User: How does a nanobody grip a surface where greasy side chains sit right beside charged ones? The site on TssJ, a type VI secretion system lipoprotein from a Rhodocyclaceae bacterium, mixes phenylalanines and leucine with aspartates, glutamate and arginine.

The target sequence is: MSAFIPSRRNTLSALLCAAVLAVTGCSSTPDPTVVAATIQAEENLNPDATGRPSPLVIRVYELKALSSFKDADFFSLWDSDQQTLGADLVSREEMVLRPGDTNSVQRITKSDTRFIGVVAAYRDLERAVWRASMPVTPEKTTAMNVKLDDRSVTITGGVQ

The starting nanobody is: QLQLVESGGGLVQAGGSLRLSCTASGSYYYIGWFRQGPGKEREFVAYIRVDDGRTYYADSVKGRFTISRDNAKNTLYLQMNSLKSEDTAVYYCAANPLDSIGFERVWGKGTRVTVSS

Folding the sequences together gives this model.
């Protein structure tokens, strides 16, 4: 009559299941804020005075608000972005695009980020649409298509 | 190699006028003026696009400052009118060389402007 001794294994399995459930209950923390961007540069990107495509420097900003970003002139924004954006600035990243480049990037944003702003340093600023922005929804993934053609940056997309 | 030499800085009373010059040796597609006040970061003042003469101004100087360029002399000017104490700064000429990327610039050494009240 040795069948009446409960296995230590069964007792440990029950405690582990309870501990796992308690840990998974604590996993109700907020989801991260994510931006998933596809950045597409057209072949005719940023033409020079002879009409040849050329590389383009862009900056991607994480912003709390849009008013300073939308109201700034290009040179104030490009050359003094911390001063120009002030408290609206959360972070920035800079990259160089060549004609025909396609890049995919994914970033976890800061928790106070509400917008993505893109500034493109086009040679022909007068004819360029050098600025674009799009809202970011906290605790969600926002998908973005950032298109850079010869003289224009545009952003399309939304919450997934 | 593109080189830039500023001149025309000095002491002027508030409400007065001053004209800065920048002589360039070489070629560029943008040229303009920046300034750095005491204890401040360098800031944009005015810029000009060489191929069509389009001008750009910081809001703080619009209506008071005029940028212009003499192509034959390869010389840039900044006419500063209605000067204020806030305009006190070292003024830098800056230009984008034809082969630059991403608004890369060559800088002059600067010329000091002091506006007394």
């Amino acid at each position: 009559m040795s069948a009446f001794i409960p296995s230590r294994r069964n007792t440990l399995s029950a405690l582990l299941c309870a501990a796992v459930l308690a840990v998974t209950g604590c996993s109700s923390t907020p989801d991260p804020t994510v931006v998933a961007a596809t950045i597409q540069a057209e072949e005719n990107l940023n033409p020079d005075a002879t009409g040849r495509p050329s590389p383009l420097v862009i900056r991607v900003y994480e912003l709390k608000a849009l008013s300073s970003f939308k109201d700034a002139d290009f040179f104030s924004l490009w050359d003094s972005d911390q001063q120009t954006l002030g408290a609206d600035l959360v972070s920035r990243e800079e990259m160089v695009l060549r004609p025909g480049d396609t890049n995919s990037v994914q970033r976890i944003t800061k928790s106070d980020t509400r917008f993505i702003g893109v500034v493109a340093a086009y040679r022909d600023l007068e004819r360029a649409v050098w600025r674009a922005s799009m809202p970011v929804t906290p605790e969600k993934t926002t998908a973005m298509n950032v298109k850079l053609d010869d003289r224009s940056v545009t952003i399309t997309g939304g919450v997934q | 190699q593109l080189q830039l030499v500023e001149s025309g800085g000095g002491l002027v009373q508030a409400g007065g006028s001053l004209r800065l010059s920048c002589t360039a040796s070489g070629s560029y597609y943008y040229i303009g003026w920046f300034r750095q006040g005491p204890g401040k970061e360098r800031e944009f003042v005015a810029y000009i696009r060489v191929d069509d003469g389009r001008t750009y101004y910081a809001d703080s100087v619009k209506g008071r400052f005029t940028i212009s360029r003499d192509n034959a002399k390869n010389t840039l000017y900044l006419q500063m009118n209605s000067l204020k104490s806030e305009d006190t700064a070292v003024y830098y000429c800056a230009a984008n060389p034809l082969d630059s990327i991403g608004f890369e610039r060559v800088w002059g050494k600067g010329t000091r402007v002091t506006v007394s009240s």

Model: It has to cover the nonpolar groups while leaving the charges either paired or exposed to water. The structures and every rise or fall in binding discussed here come from computation, with no measurement to confirm them. Numbering runs sequentially along each chain, without an antibody scheme, and each mutant is built on and compared with the best design so far, the incumbent.

User: Binder D52 has no lasting contact with the target. What does D52→S do?

Model: Predicted affinity increases greatly, and this mutant becomes the incumbent. S52 hydrogen-bonds to target E126, whose salt bridge moves from binder R54 to binder R49. R49 also settles against target D124. Removing a negative charge near these target acids probably relieves repulsion.

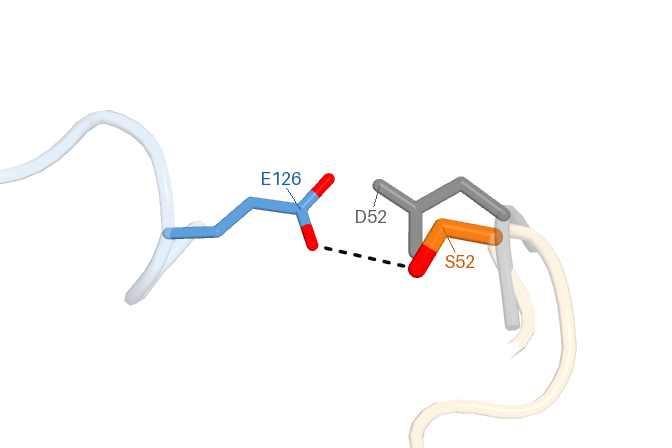
D52→S beside target E126, with the old side chain gray, the new one orange and the target residue blue. Dashes in these pictures mark polar contacts in a single prediction; the text goes by what most predictions agree on, which may be fewer bonds.

User: What about Y29→M + Y56→P? Y29 rests against target R123, and Y56 against target F75.

Model: The pair is predicted to be very damaging, and the nanobody can no longer be placed reliably on the target. Losing aromatic contacts could be responsible, as could proline distorting the backbone, but the two swaps cannot be separated.

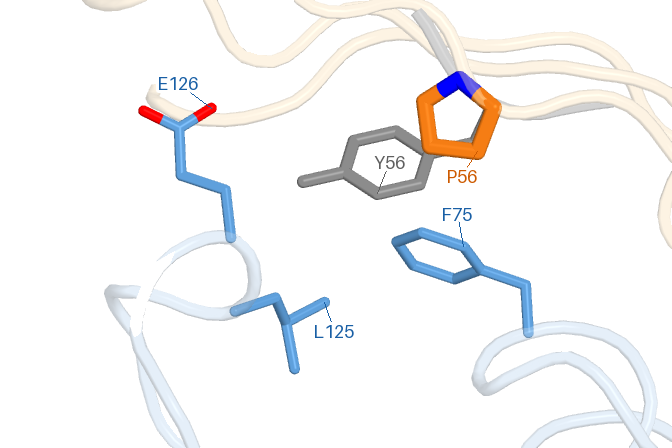
Y56→P, overlaid on the incumbent's pose, with target F75, L125 and E126.

User: Binder F103 nestles among target F74, F75, A121 and L125. How does F103→L fare?

Model: This mutant is expected to be a weaker binder. Leucine still reaches F74 and A121 but loses F75 and L125. It is hydrophobic, yet apparently too small to span the patch as the ring does.

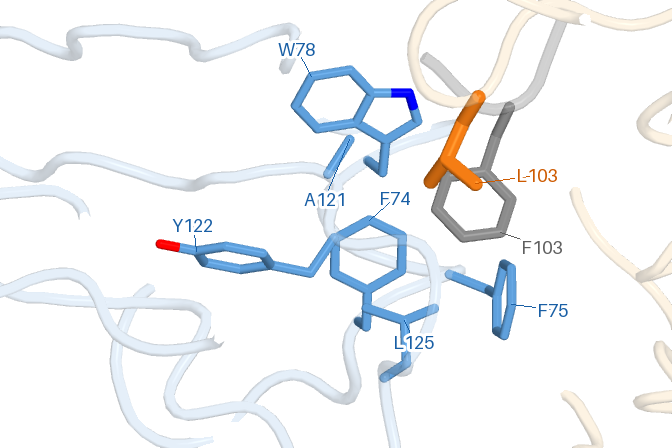
F103→L among target F74, F75, W78, A121, Y122 and L125.

User: And R49→H + L98→Y? R49 lies against target D124 and forms salt bridges with it and E126, while the backbone of L98 hydrogen-bonds to target R123.

Model: The calculation strongly disfavors it. H49 only grazes E126, Y98 has no persistent contact, and binder S100 also loses its backbone bond to R123. A shorter, mostly neutral histidine is probably a poor partner for the acids, though the tyrosine may share the blame.

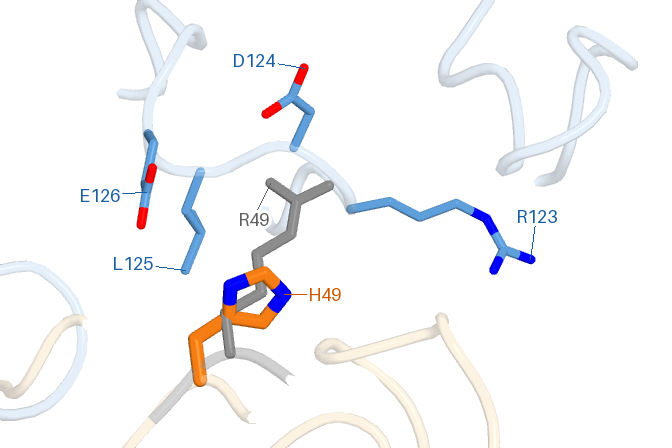
R49→H with target R123, D124, L125 and E126.

User: In the incumbent, R54 just brushes target E126. What happens with R54→S?

Model: The swap is predicted to be harmless, with no real gain, so it is not kept. S54 hydrogen-bonds to E126, while binder R49 now sits near the like charge of target R127. These effects may offset each other, or the position may simply matter little.

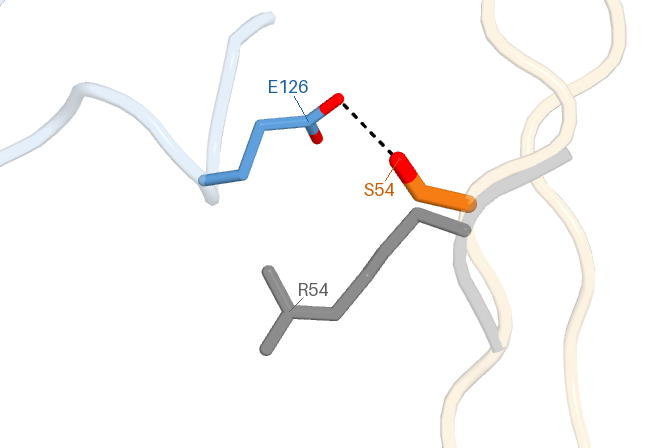
R54→S beside target E126.

User: Take I101→D + R105→K. I101 touches target V57, and R105 forms a salt bridge with target D79.

Model: Predicted affinity decreases sharply, and no trustworthy bound arrangement emerges. Aspartate would put a charge against a nonpolar strand residue, while lysine keeps arginine's charge but lacks its reach and forked hydrogen-bonding group. Either or both could explain the loss.

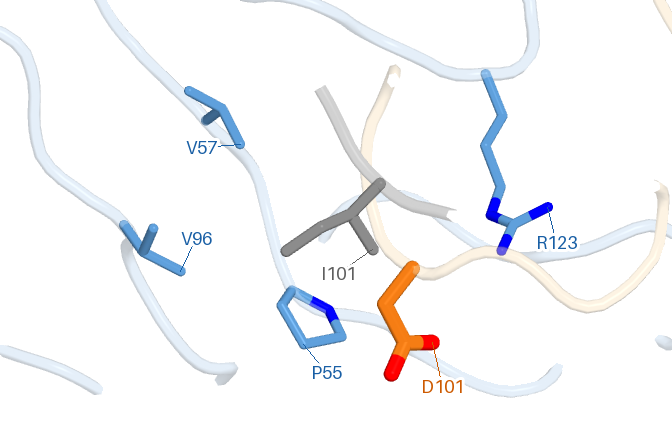
I101→D with target P55, V57, V96 and R123.

User: What of S52→R + L98→W? S52 hydrogen-bonds to target E126, and the L98 backbone to target R123.

Model: Together they are predicted to be tolerated, leaving the incumbent in place. R52 forms a salt bridge with E126 but comes close to target R127, so repulsion may cancel the attraction. W98 keeps the backbone bond and adds contact with target A49. Serine is evidently not the only workable residue at 52.

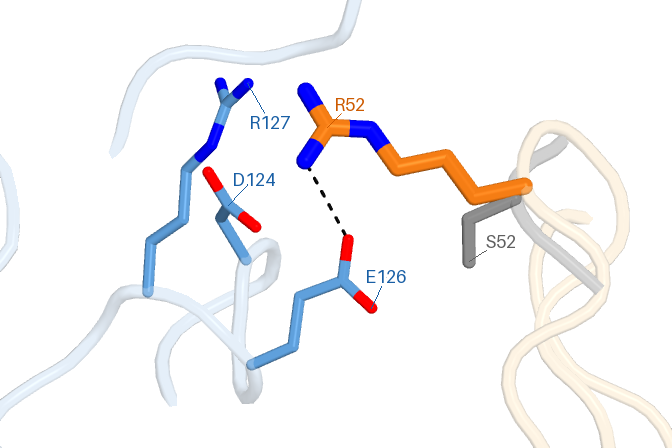
S52→R near target D124, E126 and R127.

User: How about R105→M, replacing the salt-bridge partner of target D79?

Model: That is predicted to be very harmful, and the modelled complex becomes too uncertain to read contacts from. Methionine is long but uncharged, which suggests that the pairing with D79 is an important anchor.

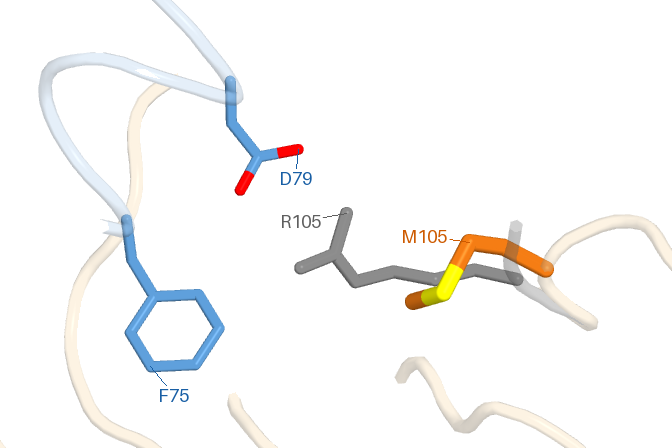
R105→M, superimposed on the incumbent's pose, with target F75 and D79.

User: Consider Y47→W + F103→I. Both original rings contact target F75, and F103 also meets target F74, A121 and L125.

Model: This is expected to be a far weaker binder, with no dependable placement on the target. Isoleucine may underfill the patch, as leucine seems to, and tryptophan may crowd F75. Their separate effects are unknown.

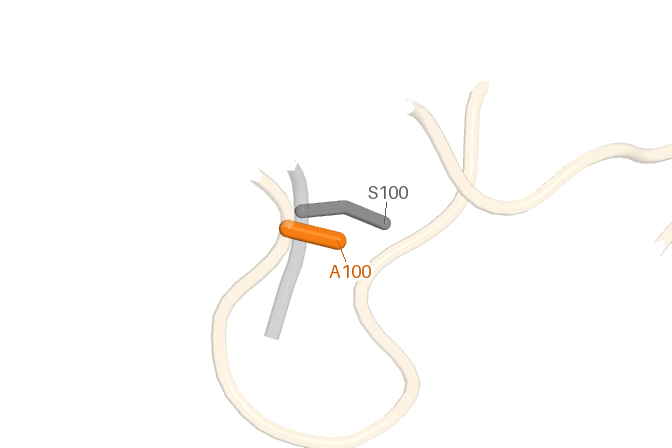
F103→I among target V57, F74, F75, W78, A121, Y122 and L125.

User: Binder S100 hydrogen-bonds through its backbone to target R123. What does S100→A do?

Model: Predicted affinity is essentially unchanged, and serine stays. A100 makes only glancing contact with R123, and binder R49 lies closer to target R127. This particular backbone bond appears dispensable.

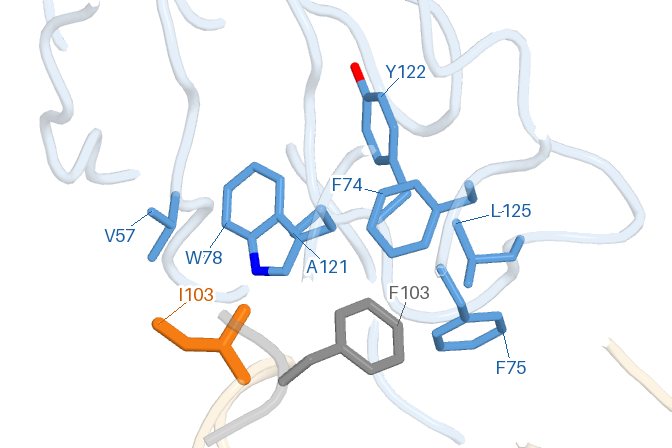
S100→A, with no target residue near enough to draw.

User: Y47 leans on target F75. What about Y47→E?

Model: It is heavily disfavored by the calculation, which gives no credible docking arrangement. A carboxylate beside a phenyl ring would probably lose its water without gaining a partner.

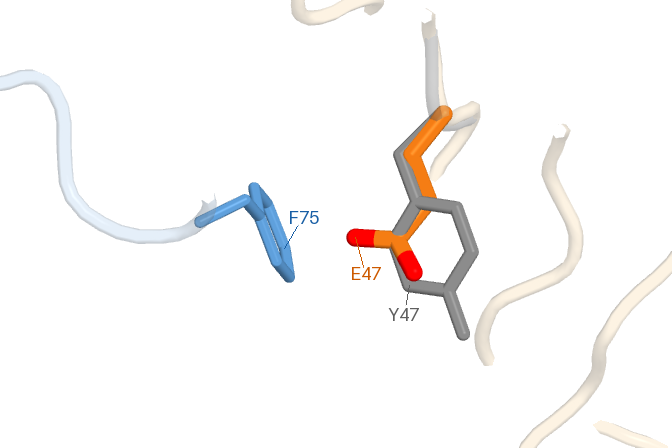
Y47→E, laid onto the incumbent's pose, beside target F75.

User: And Y47→V, at the same contact with target F75?

Model: This swap is predicted to be advantageous and joins D52→S in the incumbent. Valine still touches F75, so the contacts alone do not explain the gain. A compact nonpolar group may fit more comfortably among the binder's aromatic rings around F75.

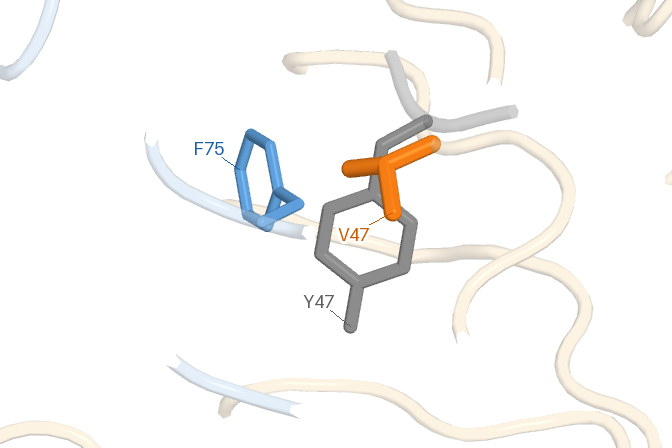
Y47→V beside target F75.

User: What about R54→A + N96→V? R54 now lies against target E126, and N96 has no stable target contact.

Model: The combination is predicted to be helpful, and both swaps are carried forward. A54 still meets E126, and V96 remains without a steady partner. Further along the binder loop, I101 gains contact with target V57 and the G102 backbone hydrogen-bonds to target W78. The loop may sit better, though this mutant alone cannot assign the credit.

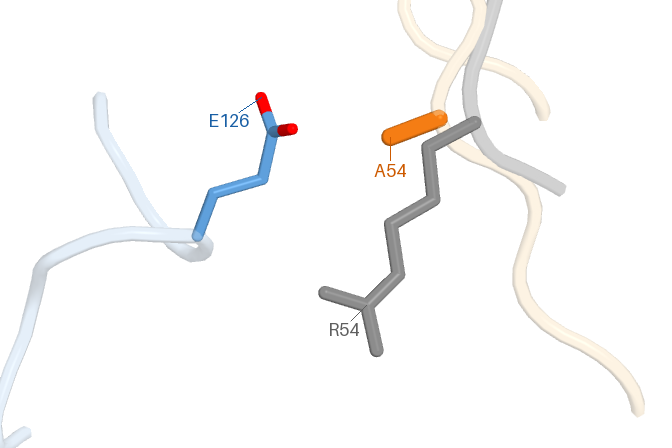
R54→A beside target E126.

User: L98 makes a backbone hydrogen bond to target R123. How does L98→S do?

Model: It is predicted to be harmless but brings no advantage, so leucine stays. Serine makes the same bond, presumably because a main-chain interaction does not need leucine's bulk.

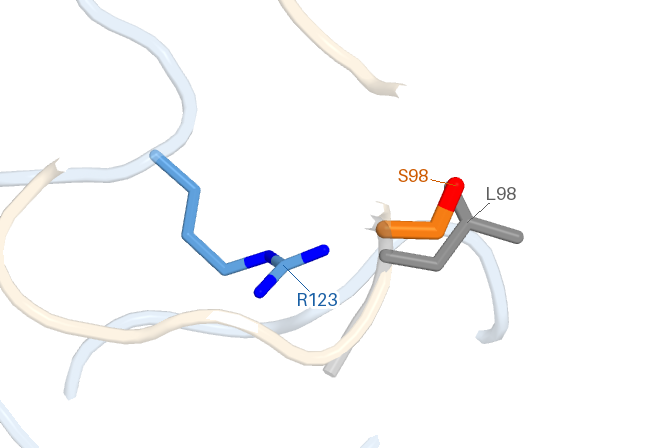
L98→S beside target R123.

User: And L98→F, at that same backbone contact?

Model: The calculation neither favors nor disfavors it, and the incumbent stands. The bond to target R123 persists. With small polar and large aromatic residues both accepted, this side chain seems to contribute little.

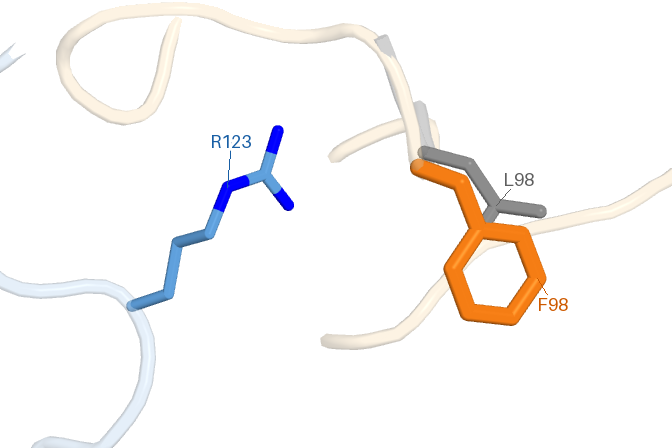
L98→F beside target R123.

User: What happens with V47→Y + S52→Q? V47 contacts target F75, and S52 hydrogen-bonds to target E126.

Model: Predicted affinity decreases steeply. Y47 still touches F75, but Q52 only skims target D124 and E126. Binder Y30 and Y56 now hydrogen-bond to E126, with Y56 also resting against it, yet these additions do not make up the loss. The earlier preference for valine suggests that tyrosine accounts for some of it, and losing serine's bond may add more.

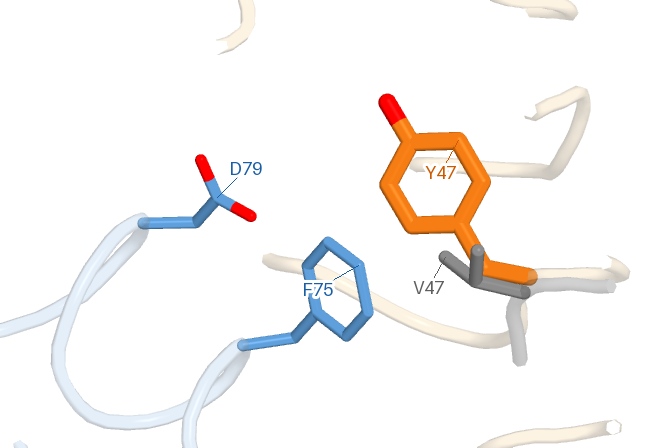
V47→Y with target F75 and D79.

User: How about F103→Y, where the ring meets target F74, F75, A121 and L125?

Model: Tyrosine is predicted to be tolerated, without displacing the incumbent. It keeps those contacts, touches target Y122 and hydrogen-bonds to that residue's backbone. Meanwhile, binder S100 loses its bond to target R123, and binder I101 loses target P55. The gains and losses may balance.

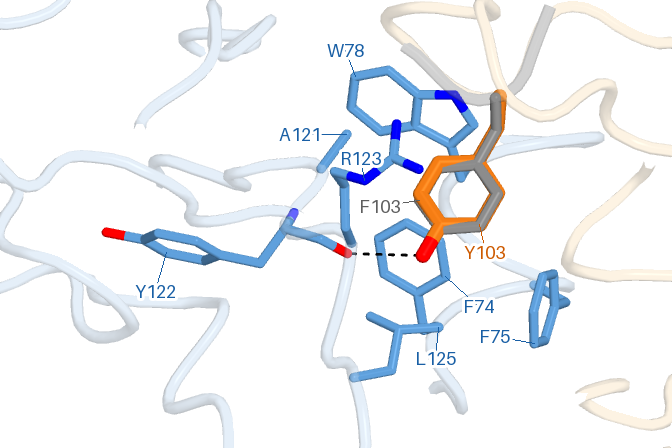
F103→Y among target F74, F75, W78, A121, Y122, R123 and L125.

User: A54 sits against target E126. What does A54→R do?

Model: Predicted affinity holds about level, so alanine stays. Arginine lies against E126 as well. Because this mutant undoes R54→A while retaining V96, it points to N96→V as the likely source of that pair's gain, perhaps through loop shape.

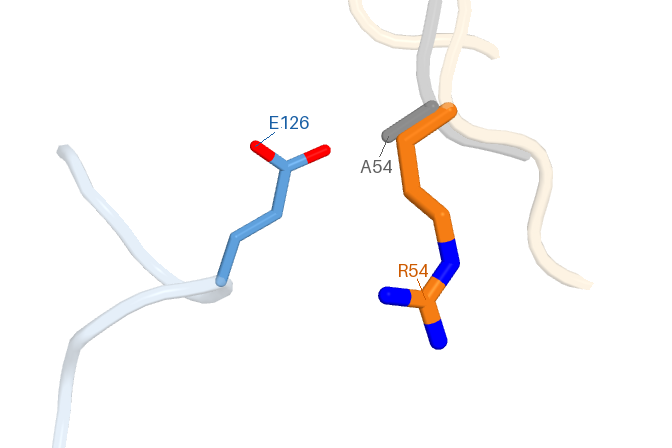
A54→R beside target E126.

User: Which design comes out best overall?

Model: The one carrying Y47→V + D52→S + R54→A + N96→V. It is expected to be a much stronger binder than the start, and its interface is modelled with confidence.

Its sequence is: QLQLVESGGGLVQAGGSLRLSCTASGSYYYIGWFRQGPGKEREFVAVIRVDSGATYYADSVKGRFTISRDNAKNTLYLQMNSLKSEDTAVYYCAAVPLDSIGFERVWGKGTRVTVSS

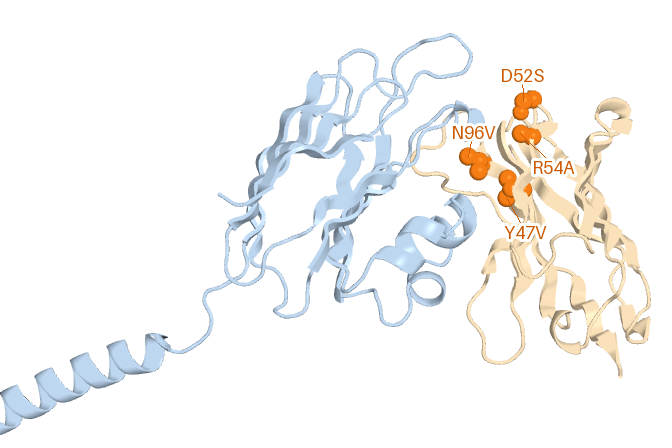
The whole final complex, with the target pale blue, the binder pale orange and side chains that differ from the start as orange spheres.

User: So what does this target want from a binder?

Model: The predictions favor nonpolar cover over target F74, F75, A121 and L125, with an aromatic ring, phenylalanine or tyrosine, at binder position 103 and a compact valine at 47. Binder Y30, F44 and Y56 also surround F75, and I101 covers target P55, V57 and V96, although no single swap tests their roles.

Around that core, they favor arginine at 105 facing target D79 and, less cleanly isolated, arginine at 49 facing target D124 and E126. Serine suits position 52, and valine at 96 seems to help indirectly. Positions 54, 98 and 100 offer more freedom.

They argue against acidic side chains at 47 or 52, a smaller aliphatic residue at 103 and removal of the charge at 105. Extra hydrogen bonds do not reliably raise predicted affinity, so the favored designs keep the hydrophobic patch covered and the neighboring target acids paired.